User: How can a small protein grip a surface that mixes greasy helical side chains with loops offering hydrogen bonds? The target is L-seryl-tRNA(Sec) selenium transferase from Pseudomonadota, possibly just one domain.

Target: MQSHPLKRALRADKMTLAALEATLRLYLHPEKLAAELPTLRLLTRQADEIRLQGERMRAALAAHYADFDLRVEPCLSQIGSGSLPVDRLPSAALTLTPRDGRGSRLEALAARWRQLPVPVIGRIYDGRLWLDLRCLEDESRFMEMLLR

Starting minibinder: SLPGVKEEDYLMFEDEFAEMLPKVNKEIEELQKEFARKNGGKPLAPARMNQLELNAIMIAHKHMEKLAKVMKKAGYSMKDVAAVFKSLIDQLR

A model of the two together, with the target as the first chain:
């Protein structure tokens, strides 16, 4: 390539060039772009961002779930896309612990959440219901489900 | 000088790309600093490095999407947009 004002005036560091090249591959396959962007948005979320979102949600949910102690706790996301580096990604979870200590309340809550119009799937362990917030795409609809 | 892309339009897109590039560089530099700060200055574990790289891709995409919209508004297909992007990125190598 002949010398050009773009080449002389501007340079991209290695990470910038790699990012531009990776983005180009998405544009070369535009049918994949709409499918891959939501996944990329979920994978790029940082634990602190998720934690702060979780604290807003906890505050909004507290009255509706008064029988539970609601907390935001660190966790590890298990996102299986065939890529090993992302399957143990630092995250944050909303946890619900029954104030009366009854495990039957956890099972009842989990069952109720599975029956919602958009099912909410959490994991029960250590006496708590855990909901990893990494995969939360639409907070408003999610909150609508949880406040039914 | 790409098939189906007017030379005057290509030069305009090239100028837009040249204006975009320092912004992308700066945002990715700030991203790297933030990841390093949160990691206490220690080398990033592989999963965190991958997350950093994915975040850099999202930054690049955000800016390239703006330029893609300019090209689409000028009447160019997505195939043309990809060809222009390839040509511009190849100039950086």
């Amino acid at each position: 390539m002949q010398s050009h004002p773009l080449k002389r005036a501007l340079r991209a560091d290695k990470m910038t060039l790699a990012a531009l090249e990776a983005t180009l591959r998405l544009y070369l396959h535009p049918e994949k772009l709409a499918a891959e962007l939501p996944t990329l948005r979920l994978l790029t979320r940082q634990a602190d961002e998720i934690r702060l979102q979780g604290e807003r949600m906890r505050a909004a949910l507290a009255a509706h779930y008064a029988d539970f102690d609601l907390r935001v706790e660190p966790c590890l996301s298990q996102i299986g896309s065939g890529s090993l580096p992302v399957d143990r990604l630092p995250s944050a979870a909303l946890t619900l612990t029954p104030r009366d200590g009854r495990g039957s309340r956890l099972e009842a809550l989990a069952a109720r959440w599975r029956q919602l119009p958009v099912p909410v799937i959490g994991r029960i362990y250590d006496g708590r219901l855990w909901l990893d917030l990494r995969c939360l795409e639409d907070e408003s609809r999610f909150m609508e489900m949880l406040l039914r | 000088s790409l098939p189906g892309v007017k030379e005057e339009d290509y030069l305009m897109f090239e100028d837009e790309f040249a204006e975009m590039l320092p912004k992308v560089n700066k945002e990715i530099e700030e991203l790297q600093k933030e990841f390093a700060r949160k990691n206490g200055g220690k080398p990033l574990a592989p999963a965190r490095m991958n997350q950093l790289e994915l975040n850099a891709i999202m930054i690049a995409h955000k800016h390239m999407e703006k330029l893609a919209k300019v090209m689409k508004k000028a009447g160019y297909s997505m195939k043309d947009v990809a060809a222009v992007f390839k040509s511009l990125i190849d100039q950086l190598r």

Reply: It has to cover nonpolar surface while compensating any polar groups it takes out of water. All structures and outcomes here are computed, and nothing is measured. Each step is compared with the incumbent, the best design so far.

User: What does E53K do?

Reply: The binder's Glu53, in helix 2, only grazes target Met15. The edit ranks about the same. Lysine finds no lasting partner, which may be why reversing the charge matters little.

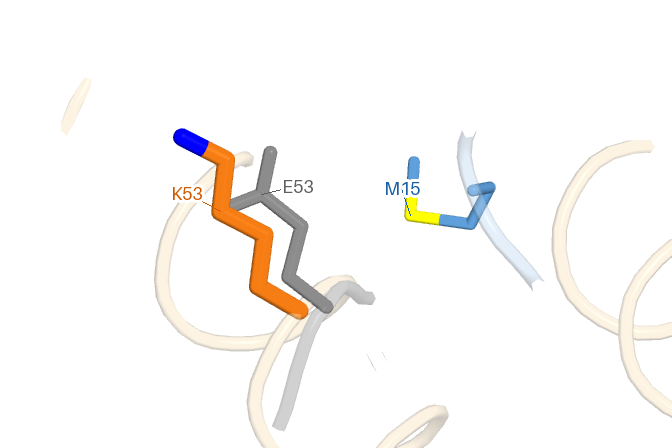
E53K beside target Met15, with the old side chain gray, the new one orange and target residues blue. In every panel, a dashed line is a polar contact in that particular model; the description keeps to bonds found in a majority of the models.

User: And E14R+A45S+H61F?

Reply: Binder Glu14 hydrogen-bonds to target His4 and touches Leu6, binder Ala45 has no stable contact, and binder His61 lies against target Tyr27 and Leu37. The ranking holds level. Arginine touches target Pro5 and Leu6 without the hydrogen bond, serine stays unengaged, and phenylalanine adds target Thr23 and Leu33. Gains and losses may cancel.

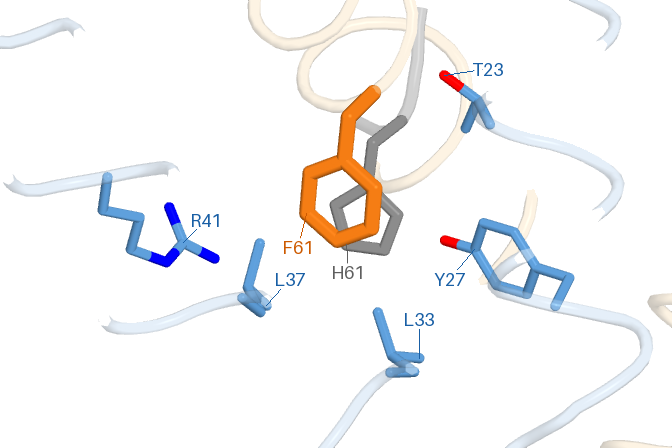
H61F with target Thr23, Tyr27, Leu33 and Leu37.

User: What about E14Q?

Reply: This removes the charge from the helix 1 glutamate facing target His4 and Leu6. The rank is essentially unchanged. Glutamine keeps the same contacts, so the charge seems dispensable.

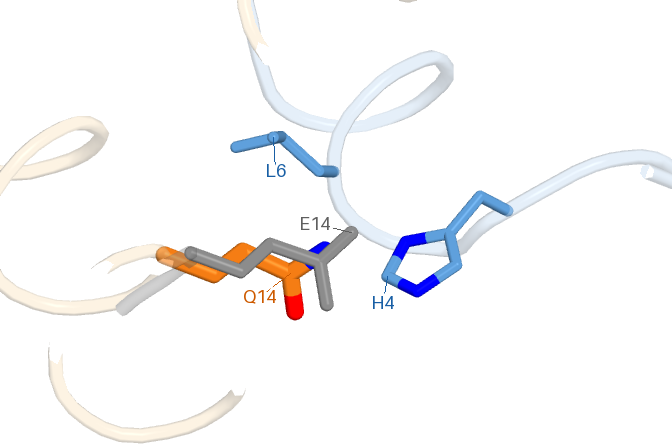
E14Q with target His4 and Leu6.

User: How does N25L+K38H+E65L fare?

Reply: Binder Asn25, in helix 1, hydrogen-bonds to target Thr16 and the backbone of Arg11 and Asp13. Binder Lys38 bonds to target Gln46 and Asp48, while binder Glu65 brushes target Tyr27. The combination ranks worse. Leu25 touches target Ala12 and Thr16 without hydrogen bonds, His38 loses its polar links, and Leu65 makes a backbone hydrogen bond with target Tyr27. The lost polar contacts are a plausible cause, though no single edit can be blamed.

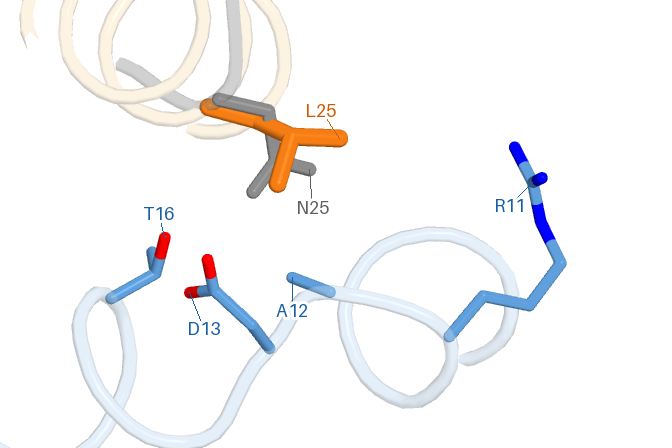
N25L with target Arg11, Ala12, Asp13 and Thr16.

User: What happens with A68S?

Reply: Binder Ala68 rests on target Tyr27. The edit is computed to be neutral. Serine only skims the ring, suggesting that this small contact contributes little.

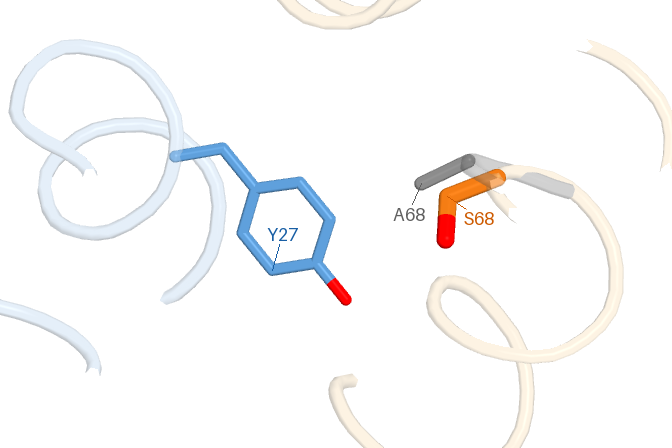
A68S beside target Tyr27.

User: And V81A?

Reply: Binder Val81, in helix 3, hardly reaches that same tyrosine. The variant ranks alongside the incumbent. Alanine has no persistent contact, but there is probably little to lose.

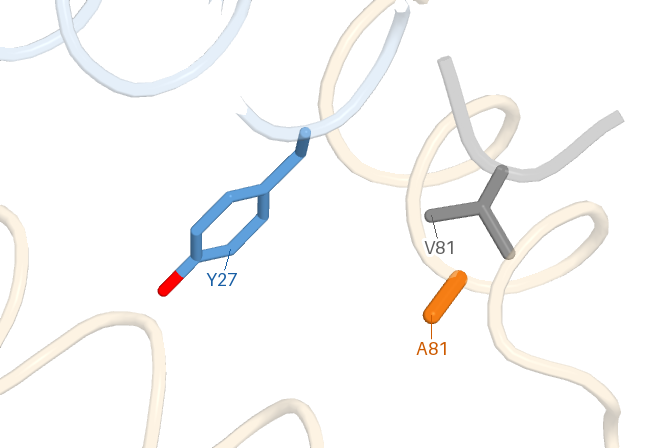
V81A beside target Tyr27.

User: What does H61V change?

Reply: It replaces the helix 2 histidine against target Tyr27 and Leu37. The design ranks neither higher nor lower. Valine touches target Thr23 and Leu37, so a ring appears unnecessary here.

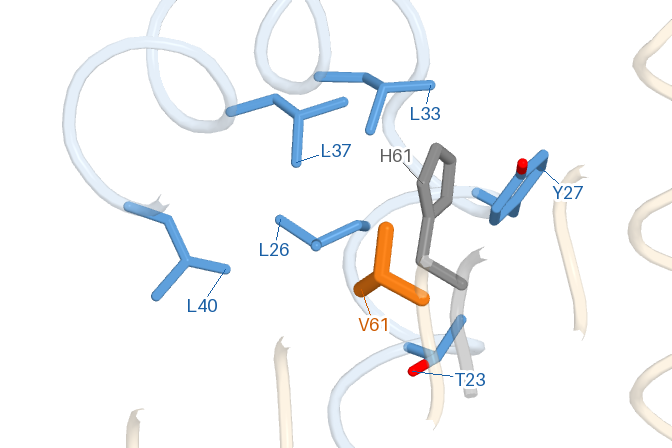
H61V with target Thr23, Tyr27, Leu37 and Leu40.

User: How about F35D+R48K+A82V?

Reply: Binder Phe35 touches target Gln46, binder Arg48 meets target Pro90, and binder Ala82 sits against target Tyr27 and Leu28. The ranking barely moves. Aspartate loses its contact, lysine hydrogen-bonds to target Gln46, and valine adds target Leu24, perhaps an even trade.

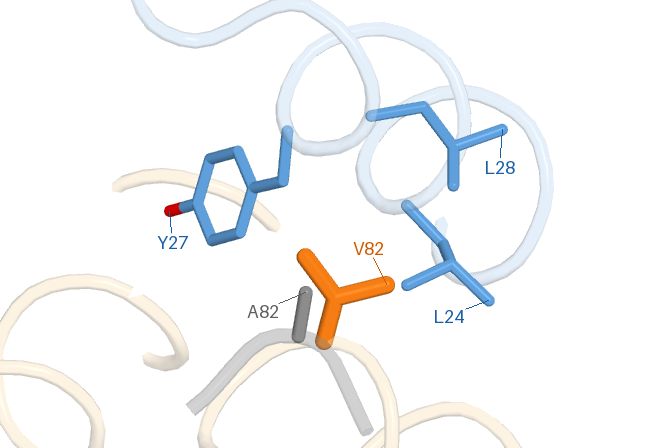
A82V with target Leu24, Tyr27 and Leu28.

User: And Q91D?

Reply: Binder Gln91, in helix 3, leans on target Leu6. This ranks about equally, leaving the starting design as the incumbent. Aspartate gives up the contact, which therefore looks peripheral.

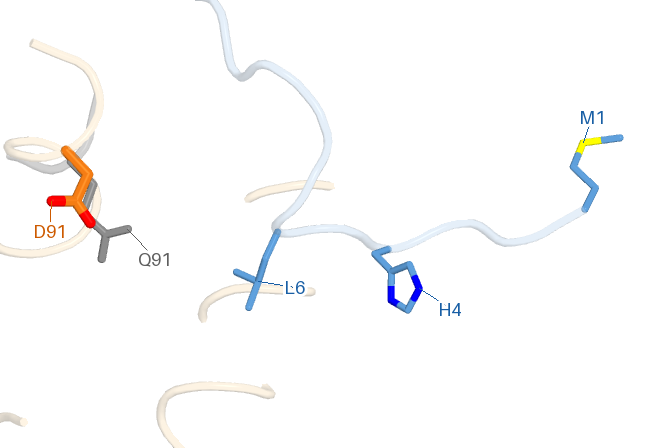
Q91D with target Met1, His4 and Leu6.

User: What does L54I do?

Reply: Binder Leu54, in helix 2, contacts target Leu43. The edit ranks higher and gives a new incumbent. Isoleucine reaches target Leu40 and Leu84 as well as Leu43. It has leucine's size but branches nearer the backbone, a shape that likely fits this hydrophobic cluster better.

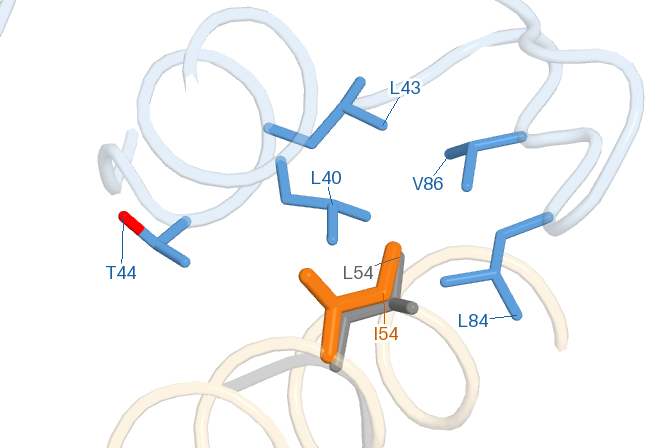
L54I with target Leu40, Leu43, Leu84 and Val86.

User: With that carried forward, what about N25D?

Reply: Binder Asn25 now hydrogen-bonds to target Thr16 and the Asp13 backbone. The rank stays much the same. Aspartate preserves both bonds, suggesting that a short side chain able to accept hydrogen bonds suffices, charged or not.

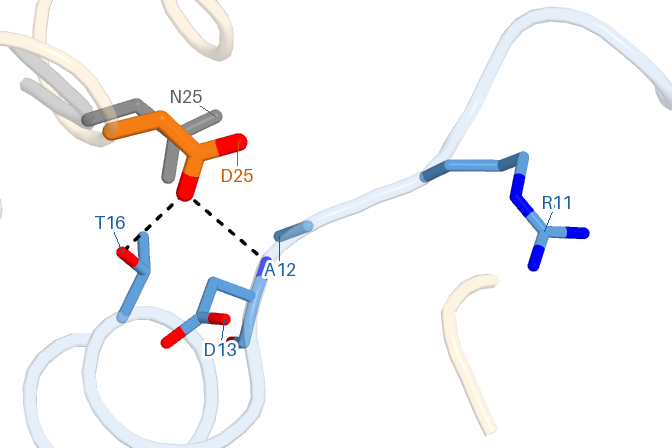
N25D with target Arg11, Ala12, Asp13 and Thr16.

User: And Q51L?

Reply: Binder Gln51, in helix 2, hydrogen-bonds to the target backbone at Leu43 and Arg45 and touches Leu89. The variant is expected to be a weaker binder. Leucine retains the contact with target Leu89 but cannot make those bonds, and binder Asn55 also loses its bond to the target Thr44 backbone. Leaving these backbone groups without partners probably explains the cost.

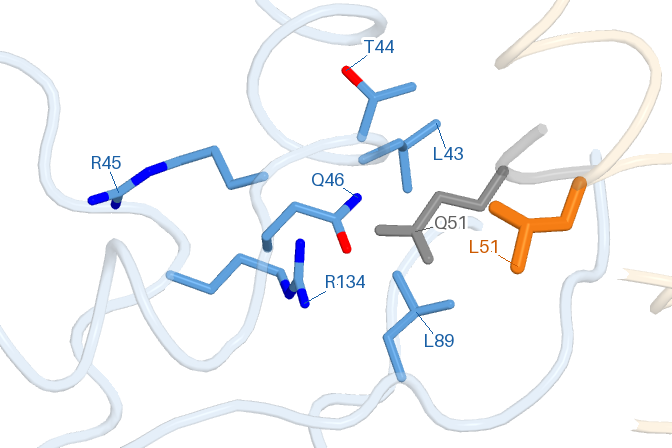
Q51L with target Leu43, Thr44, Arg45 and Leu89.

User: How does M58Y fare?

Reply: Binder Met58, further along helix 2, lies against target Leu37, Leu40 and Thr44. The edit is computed to be favorable and joins the incumbent. Tyrosine contacts target Leu40, Arg41 and Thr44. Binder Asn50 and Ile54 also gain target Val86, although some contacts with target Tyr27 disappear. The broad ring may settle the helix more snugly against this patch.

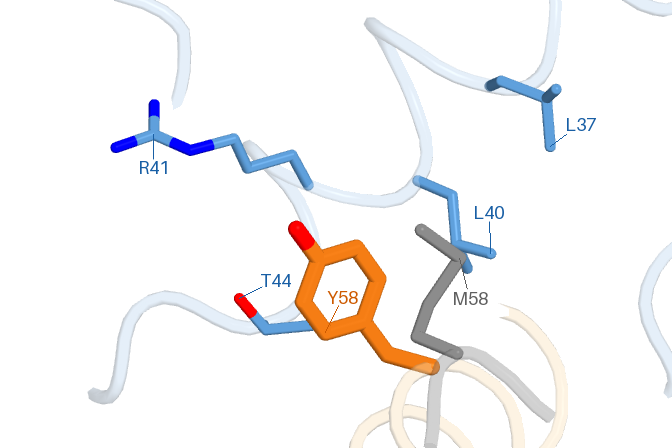
M58Y with target Leu37, Leu40, Arg41 and Thr44.

User: What about I89E?

Reply: Binder Ile89, in helix 3, nestles against target Leu20 and Leu24. The design ranks far lower. Glutamate touches the same leucines, so the likely problem is a carboxylate drawn out of water with nothing to balance its charge.

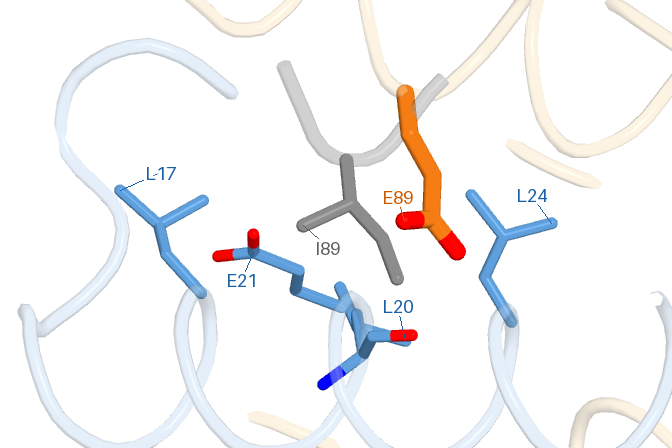
I89E with target Leu17, Leu20, Glu21 and Leu24.

User: And R48E+H61V+L92Q?

Reply: Binder Arg48 now just grazes target Pro90, binder His61 touches target Leu37 and Leu40, and binder Leu92 meets target Leu10 and Leu17. Together the edits rank better, and all three are kept. Glutamate still grazes the proline, valine contacts target Thr23 and Leu40, and glutamine hydrogen-bonds to the target Ala12 backbone. That bond may help, but credit cannot be assigned: H61V alone is neutral in an earlier background, and the other edits are never isolated.

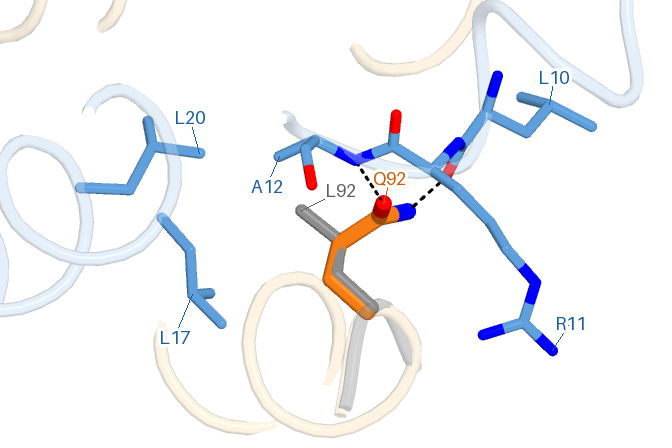
L92Q with target Leu10, Ala12 and Leu17.

User: What does F17L+N25W+A47V do?

Reply: Binder Phe17 touches target Leu20, binder Asn25 bonds to target Asp13 and Thr16, and binder Ala47 rests on target Pro90. This set is computed to be strongly unfavorable. Leucine loses contact, tryptophan lies against target Asp13 without hydrogen bonds, and valine scarcely reaches target Arg88. Binder Gln92 also loses its bond. Disrupted bonding at position 25 would fit the other variants there, though the accompanying edits may contribute.

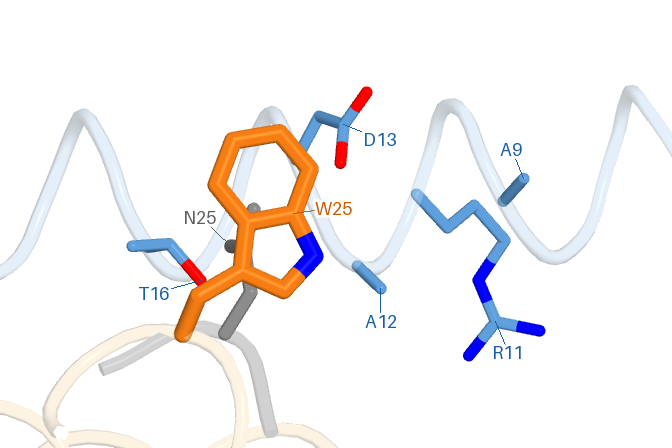
N25W with target Arg11, Ala12, Asp13 and Thr16.

User: Which design is best overall?

Reply: The incumbent carrying R48E+L54I+M58Y+H61V+L92Q ranks far higher than the start, and its interface is predicted with confidence.

Its sequence: SLPGVKEEDYLMFEDEFAEMLPKVNKEIEELQKEFARKNGGKPLAPAEMNQLEINAIYIAVKHMEKLAKVMKKAGYSMKDVAAVFKSLIDQQR

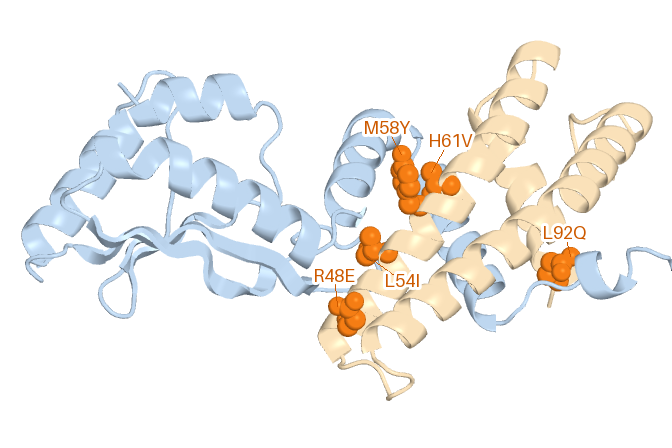
The final complex, with the target pale blue, the binder pale orange and side chains that differ from the start as orange spheres.

User: What does this target want from a binder?

Reply: The predictions favor well-fitted hydrophobic side chains on binder helix 2: isoleucine at 54 against target Leu40, Leu43 and Leu84, and tyrosine at 58 against target Leu40, Arg41 and Thr44. On helix 3, they favor a nonpolar residue at 89 beside target Leu20.

They also favor polar partners for the target's backbone: asparagine or aspartate at binder position 25 and glutamine at 51. Glutamine at 92 is supported only together with glutamate at 48 and valine at 61. Binder positions 14, 53, 61, 68, 81 and 91 tolerate the substitutions tried. The predictions argue against placing a carboxylate on the target's leucines at binder position 89, or trading the hydrogen bonds at 25 and 51 for hydrophobic bulk.